# Tuning a nanobody against 3-hydroxylacyl-ACP dehydratase

The target is 3-hydroxylacyl-ACP dehydratase from Desulfobacterales: MNIEDLLPHRGRMRLIDTILEVDQAHAVTEATVAAQWPLTTAQGASPLVLIELAAQTAGVCFGWQELQKPVDLRDAARGWLVGVKKALFHIDRISFPSCIVTRTQTFLQVEQYKEIVATASLGERTIAEIHLQVLQADQSAFHDPAD

The starting nanobody binder, numbered sequentially rather than by an antibody scheme: QVQLVESGGGLVQPGGSLRLSCAASGSISSFSIMGWYRQAPGKQRELVAHILASGFTKYADSVKGRFTISRDNAKNTVYLQMNSLKPEDTAVYYCNEQRIIFDGGGLLPGDGYDSWGQGTQVTVSS

Here is the predicted structure of the unmutated complex.
């Protein structure tokens, strides 16, 4: 099995359908789980996909924060997941279709290191509790020298 | 990328009202964060209010209770109702669309872009 058969194309697949809320410290998004999502089978999606969904939701907040800066002060730096402190799943599989609401809150920020707490919900049911560790650095620091 | 055209600015007495409109040339997406910013002479541009497709709104403290942002998706238009206007509200008001771009370099987007209208002058003077 080729590893590229498990990965999306060259870009990251966007899971988020709608940004419901965003401000300085939090974001809320909505996404409908579909068969083209990563980590899916005929029986539904693995809850592990919710880690990626939480990361994309946190990214909404960080992207918005950058857009609030004057253009000449904006940083093209990207955030990289450097750890998952916690991932509790209260569901074994996510059926199609399912509308997931994801909430993230910046818990800690020290220089380029950030920690984000996230929850994912189906209706009023919390199905995941996730705590991400993110390092934000200059894009050049993580770019491969040649492709 | 949409083109944004503001209208509705003008000269008004303190305590008066104005309604600004921002027409977009294309569809305002569910990812668009639509906003009004203002810049007074000698000051930095500041956020006045923003609104999301969900209806979520956020206001600068200086305008809370006096200004209302709203959107009409069928008309691709965003409005700013400005009531109880004060001389310190005098500024050029800019409509803005912000989008967050997810492209495959990391877990968090490092990119986004904004589009700005040309601005409409609001002057509050006796």
């Amino acid at each position: 099995m080729n590893i590229e058969d498990l990965l999306p194309h060259r870009g990251r697949m966007r899971l988020i359908d709608t940004i419901l809320e965003v401000d300085q410290a939090h974001a809320v998004t909505e996404a409908t789980v579909a068969a083209q999502w990563p980590l899916t089978t005929a029986q539904g999606a693995s809850p592990l996909v919710l880690i990626e969904l939480a990361a994309q939701t946190a990214g909404v907040c960080f992207g918005w924060q950058e857009l609030q800066k004057p253009v000449d002060l904006r940083d093209a730096a990207r955030g990289w997941l450097v750890g998952v402190k916690k991932a509790l799943f209260h569901i074994d599989r996510i059926s199609f279709p399912s509308c997931i609401v994801t909430r993230t809150q910046t818990f800690l920020q020290v220089e380029q290191y950030k920690e984000i707490v996230a929850t994912a919900s189906l209706g009023e049911r919390t199905i995941a509790e996730i705590h991400l560790q993110v390092l934000q650095a200059d894009q050049s620091a993580f770019h491969d020298p040649a492709d | 990328q949409v083109q944004l055209v503001e209208s509705g600015g003008g000269l008004v007495q303190p305590g008066g009202s104005l309604r600004l409109s921002c027409a977009a040339s294309g569809s305002i997406s569910s990812f668009s964060i639509m906003g009004w910013y203002r810049q007074a002479p000698g000051k930095q541009r500041e956020l006045v209010a923003h609104i999301l497709a969900s209806g979520f709104t956020k206001y600068a403290d200086s305008v809370k209770g006096r200004f209302t942002i709203s959107r009409d998706n069928a008309k691709n238009t965003v409005y700013l109702q400005m009531n109880s206007l004060k001389p310190e509200d005098t500024a050029v008001y800019y409509c803005n669309e912000q989008r967050i771009i997810f492209d495959g370099g990391g877990l968090l987007p490092g990119d986004g872009y904004d589009s700005w209208g040309q601005g409409t002058q609001v002057t509050v003077s006796s």

All structures and outcomes here are computed predictions, untested by experiment.

## The binder's CDR2 and CDR3 loops

Round 1. True or false: P109G+D114E, both in CDR3, strengthens predicted binding relative to the starting design, our first reference?

Prediction: False; binding is essentially unchanged, and the reference stays. P109 rests on the target's G59, which glycine only grazes. E114 keeps the salt bridge that D114 makes to the target's R74. New contacts, from binder L107 to target W80 and binder D111 to target R78, may offset the missing proline.

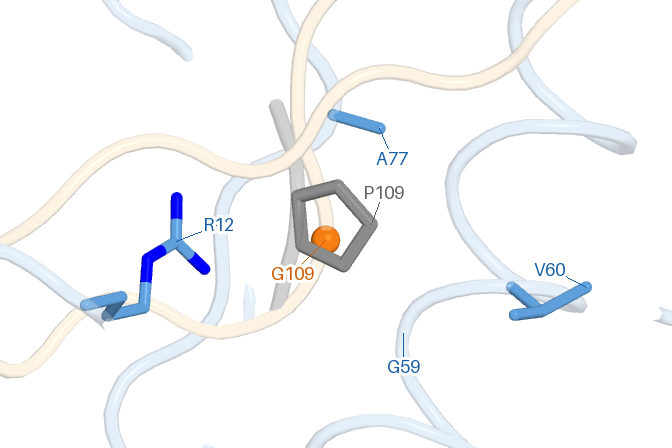
P109G near the target's R12, G59, V60 and A77, with the old side chain gray, the new one orange and target residues blue. These views use one predicted model apiece and draw its polar contacts as dashes; some don't hold up in repeat predictions, and the text doesn't count them.

Round 2. How would F56N+G105L change the binder's modelled engagement?

Prediction: It weakens engagement greatly, leaving no reliable pose. In the reference, F56 in CDR2 lies against the target's E21, and G105 in CDR3 brushes the target's R78. Losing the ring or adding a greasy side chain beside arginine could be responsible.

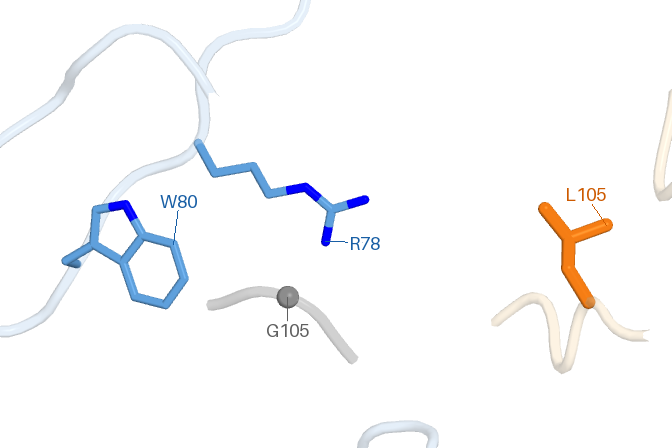
G105L laid onto the earlier pose, near the target's R78 and W80.

Round 3. Which way does predicted binding move with H50E+R99I?

Prediction: Sharply downward, with no dependable placement. H50 in CDR2 packs against the target's W64, while R99 in CDR3 hardly reaches the target's L67. A carboxylate is plausibly a poor partner for tryptophan, though either substitution could be at fault.

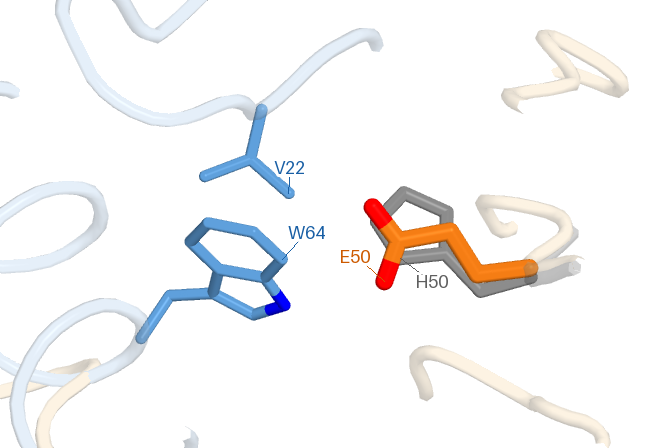
H50E laid onto the earlier pose, near the target's V22 and W64.

Round 4. True or false: F56E+F102I strengthens predicted binding?

Prediction: False; binding gets weaker and the pose becomes uncertain. F102 in CDR3 fits among the target's R14, I16, Q56 and V60, a space isoleucine may fill less well. E56 could also be repelled by the target's E21.

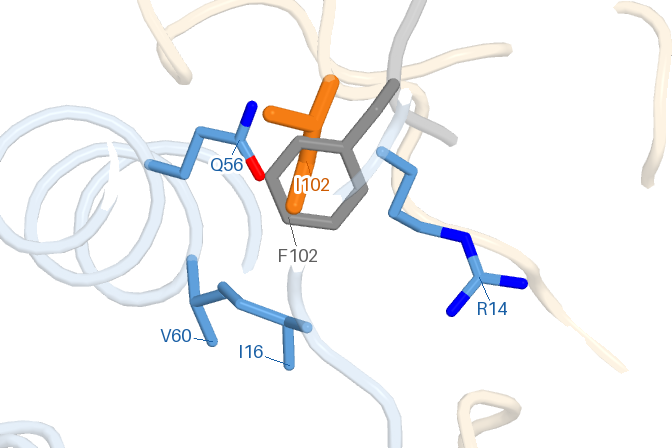
F102I near the target's R14, I16, Q56 and V60.

## Around the target's W64

Round 5. How would Q98L, at the base of CDR3, change modelled engagement?

Prediction: It weakens engagement, and the binder has no convincing position. Q98 hydrogen-bonds to the target's W64 and Q68 and leans on its L67. Leucine is similar in size but cannot make those bonds, suggesting that the amide matters.

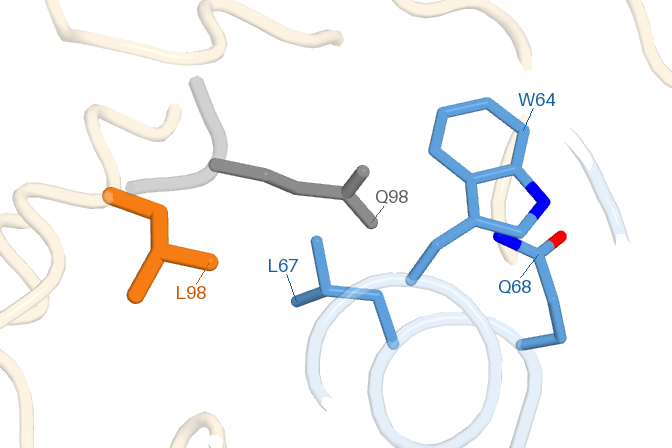
Q98L near the target's W64, L67 and Q68.

Round 6. In which direction does I33Y, in CDR1, shift predicted binding?

Prediction: Steeply downward, with no trustworthy pose. I33 nestles against the target's V22 and W64. Tyrosine's long, polar-tipped ring probably does not fit this nonpolar spot.

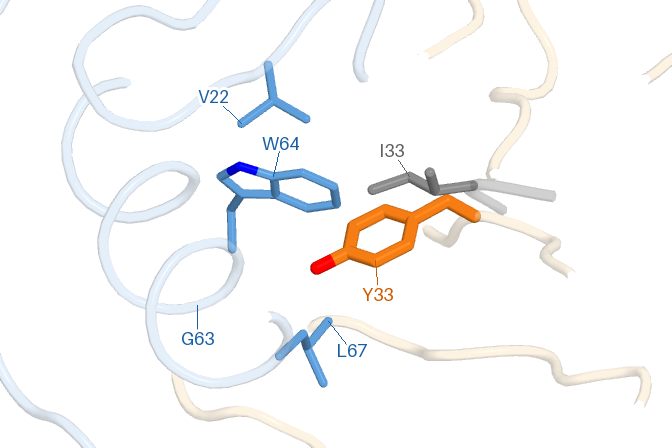
I33Y near the target's V22, G63, W64 and L67.

## The middle of CDR3 and its surroundings

Round 7. True or false: I101W+G105L strengthens predicted binding?

Prediction: False; binding gets much weaker, and docking is uncertain. I101 has no lasting target contact, and G105 only skims the target's R78, so lost contacts explain little. Added bulk may disturb the loop. Both variants containing G105L fare badly, but neither isolates it.

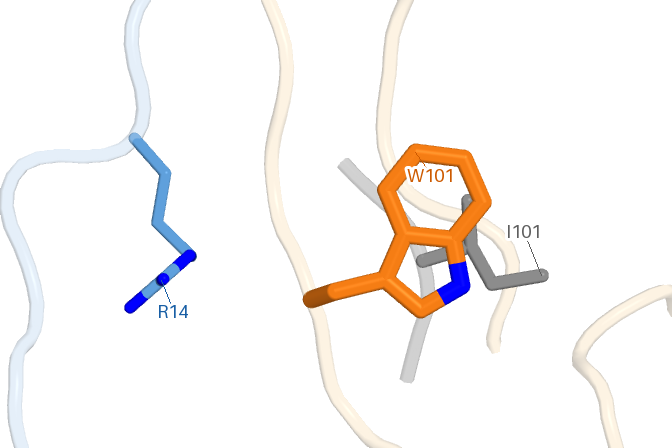
I101W laid onto the earlier pose, near the target's R14.

Round 8. How would F56L+L108F change modelled engagement?

Prediction: It weakens engagement severely, and no clear pose emerges. L108 in CDR3 sits among the target's A55, A58, G59, F62, G79 and V134, with a backbone hydrogen bond to G79. Phenylalanine may crowd this pocket, although the ring of binder F56 is also gone from the target's E21.

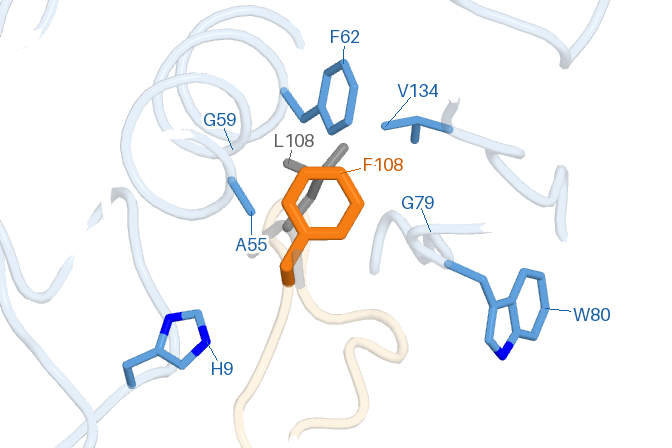
L108F near the target's A55, G59, F62, G79 and V134.

Round 9. Which way does predicted binding go with Q98W+L108W?

Prediction: Far downward, without a credible pose. Q98W removes the amide that bonds to the target's W64 and Q68, while L108W puts a still larger ring into the pocket by the target's G79. Either could be damaging.

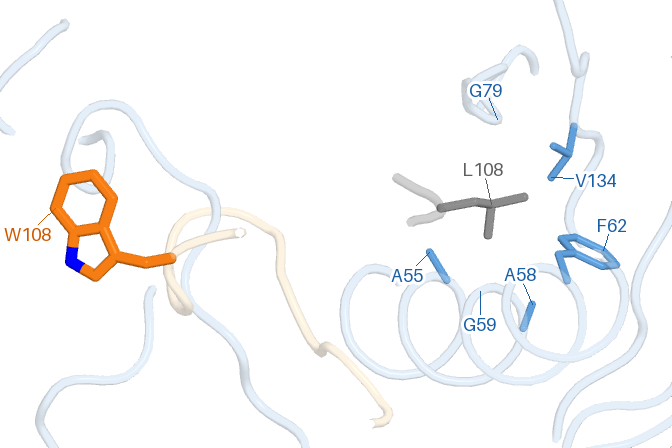
L108W laid onto the earlier pose, near the target's A55, G59, F62, G79 and V134.

Round 10. True or false: I33V+L107Q strengthens predicted binding?

Prediction: False; binding gets far weaker, and placement is unreliable. Valine offers less surface to the target's V22 and W64. L107 in CDR3 packs on the target's A55 and L81 and bonds through its backbone to G79. That nonpolar setting probably suits glutamine poorly.

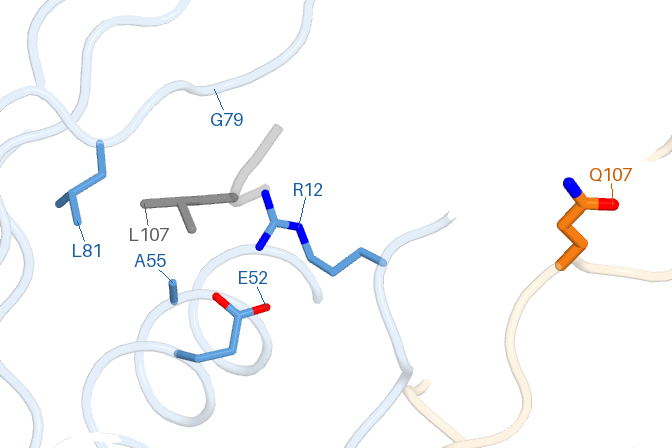
L107Q laid onto the earlier pose, near the target's A55, G79 and L81.

Round 11. How would G105D change modelled engagement?

Prediction: It strengthens engagement, and this variant becomes the reference. Like glycine, aspartate makes only glancing contact with the target's R78, and binder L108 loses its contact with target A58. The contacts do not explain the gain; longer-range attraction to arginine or a better loop shape might.

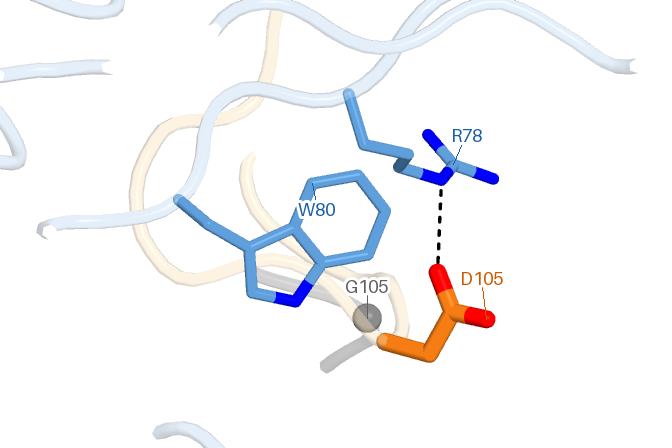
G105D near the target's R78 and W80.

Round 12. In which direction does I100P+L108S, both in CDR3, move predicted binding?

Prediction: Upward; binding improves, and both substitutions join the reference. I100 touches the target's G63 and W64, whereas proline also reaches I19 and V60 and may stiffen the loop. S108 gives up leucine's packing on the target's A55 and V134, lying against R78 and still hydrogen-bonding to the G79 backbone. Binder L107 now reaches target G79 and V134, perhaps compensating. Neither substitution can be credited alone.

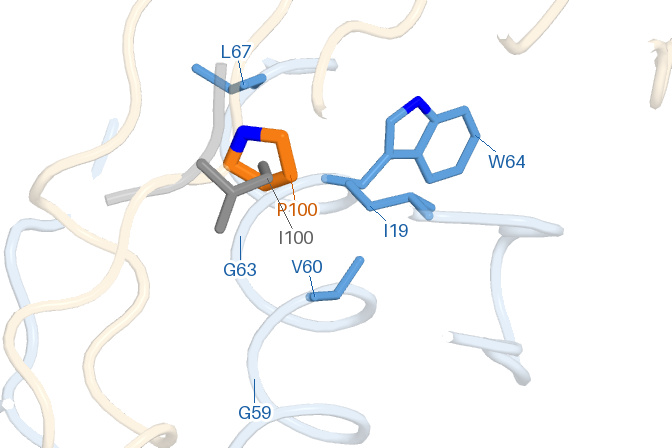
I100P near the target's I19, V60, G63 and W64.

Round 13. True or false: P100I+P109G strengthens predicted binding?

Prediction: False; binding gets weaker. Restoring isoleucine loses the contact with the target's I19. P109 by now packs on the target's F62, A77 and Q136, while glycine merely skims the nearby helix. Binder L107 also loses a backbone hydrogen bond to target Q136. P109G appears tolerated in round 1, so the cost may lie at position 100 or depend on the rearranged loop.

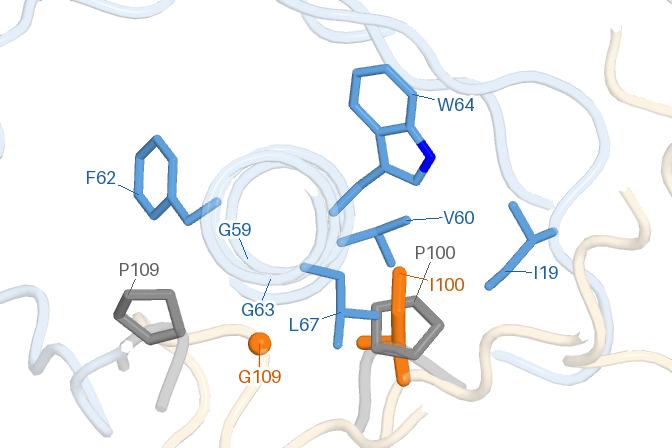
P100I+P109G near the target's I19, V60, F62, G63 and W64.

Round 14. How would D103N+G104A change modelled engagement?

Prediction: It weakens engagement greatly, and the pose is in doubt. D103, initially salt-bridged to the target's R78, only brushes its R12 in this reference. G104 lightly touches the target's R12, M13, E52 and Q56. Such faint contacts explain little, but the loop may need the charge or glycine's flexibility.

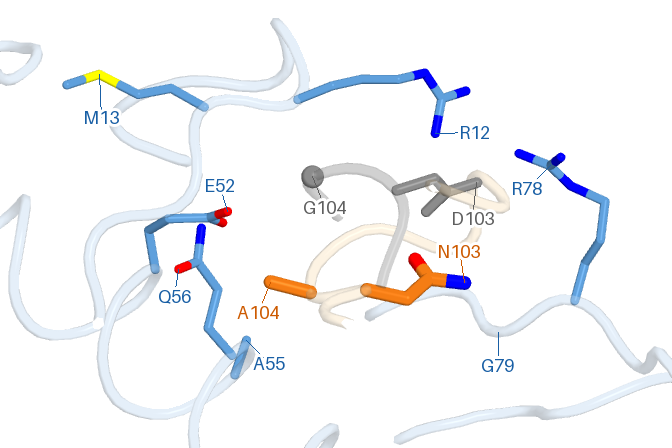
D103N+G104A laid onto the earlier pose, near the target's R12, M13, E52, Q56 and R78.

## Where CDR1 and CDR2 work alongside CDR3

Round 15. Which way does I33L+S108G send predicted binding?

Prediction: Sharply downward, with no settled pose. Leucine changes the branching against the target's V22 and W64, and glycine removes the side chain that lies by its R78 and G79. Every replacement of binder I33 fares badly, though only tyrosine is tested alone.

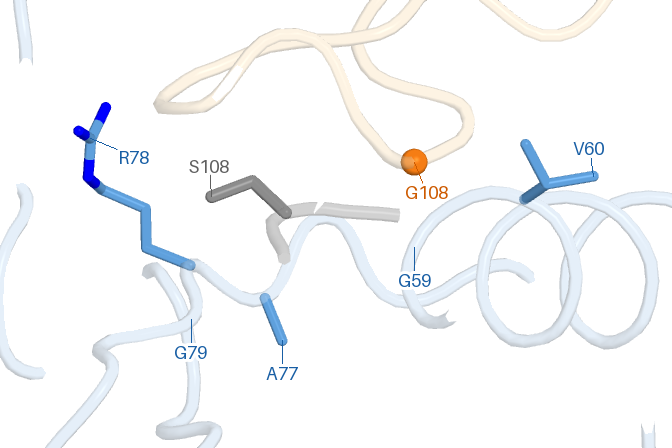
S108G laid onto the earlier pose, near the target's A77, R78 and G79.

Round 16. True or false: F31N+I101E strengthens predicted binding?

Prediction: True; binding improves, and the pair is carried into the reference. F31 in CDR1 packs on the target's R14, I16 and I19, whereas asparagine hydrogen-bonds to the backbone of D17 and I19. E101 turns a position without steady contact into a salt bridge with the target's R14. Together these appear to outweigh losses such as the bond from binder S30 to target D17.

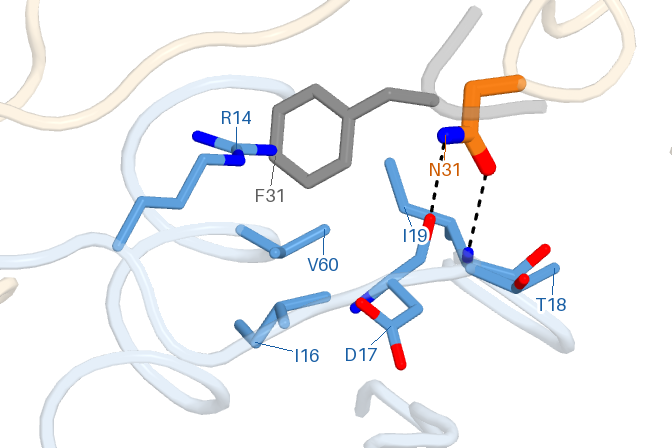
F31N near the target's R14, I16, D17 and I19.

Round 17. How would S54V+F102N change modelled engagement?

Prediction: It weakens engagement greatly, and the binder adopts a different pose. Valine lacks the hydroxyl with which S54 in CDR2 can bond to the target's L20 backbone. Asparagine removes the ring lodged among the target's R14, I16, Q56, G59 and V60. V54 ends up by the target's V117 and E129, and N102 by its A87 and F89, suggesting that the original site has lost an anchor.

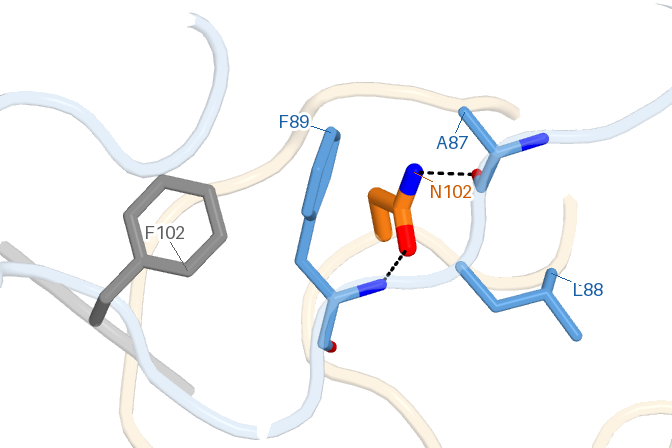
F102N near the target's A87, L88 and F89, with the old binder laid onto the new pose.

Round 18. In which direction does G106R, in CDR3, shift predicted binding?

Prediction: No directional change, so the reference stays. G106 makes a backbone hydrogen bond with the target's G59. Arginine instead forms salt bridges with the target's E4 and E52 and packs on A55 and Q56, but approaches the positively charged R12. Gains and costs may cancel.

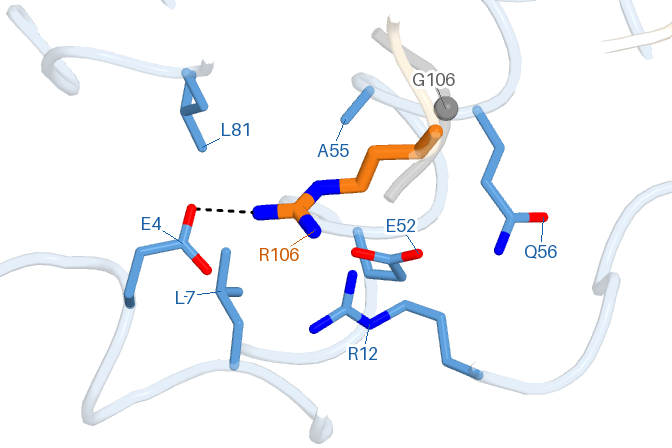
G106R near the target's E4, R12, E52, A55 and Q56.

## The whole interface

The best design comes from round 16 and carries F31N+I100P+I101E+G105D+L108S. It is predicted to bind far better than the starting nanobody, with a confidently modelled interface.

Its sequence: QVQLVESGGGLVQPGGSLRLSCAASGSISSNSIMGWYRQAPGKQRELVAHILASGFTKYADSVKGRFTISRDNAKNTVYLQMNSLKPEDTAVYYCNEQRPEFDGDGLSPGDGYDSWGQGTQVTVSS

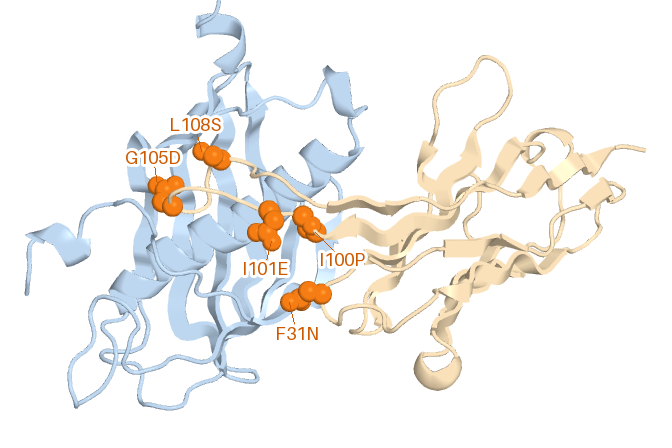
The final complex, with the target pale blue, the binder pale orange and side chains that differ from the start shown as orange spheres.

The predictions favor a close fit around the target's W64, with isoleucine at binder position 33, histidine at 50, a hydrogen-bonding glutamine at 98 and proline at 100. They also favor keeping the binder's aromatic F102 by target I16 and V60, nonpolar L107 by target L81 and V134, and a small serine at 108 by target G79.

At the edges, they favor binder N31 and S54 bonding to the target's backbone between D17 and L20, and binder F56 against target E21. Acidic side chains suit the target's arginines, with binder E101 pairing with R14, D114 with R74, and D105 lying near R78.

The clearest changes to avoid are tyrosine at binder position 33 and leucine at 98, each tested alone. Large rings at 101 or 108, leucine at 105, and loss of the ring at 56 or 102 also look unfavorable, though that evidence comes only from paired substitutions.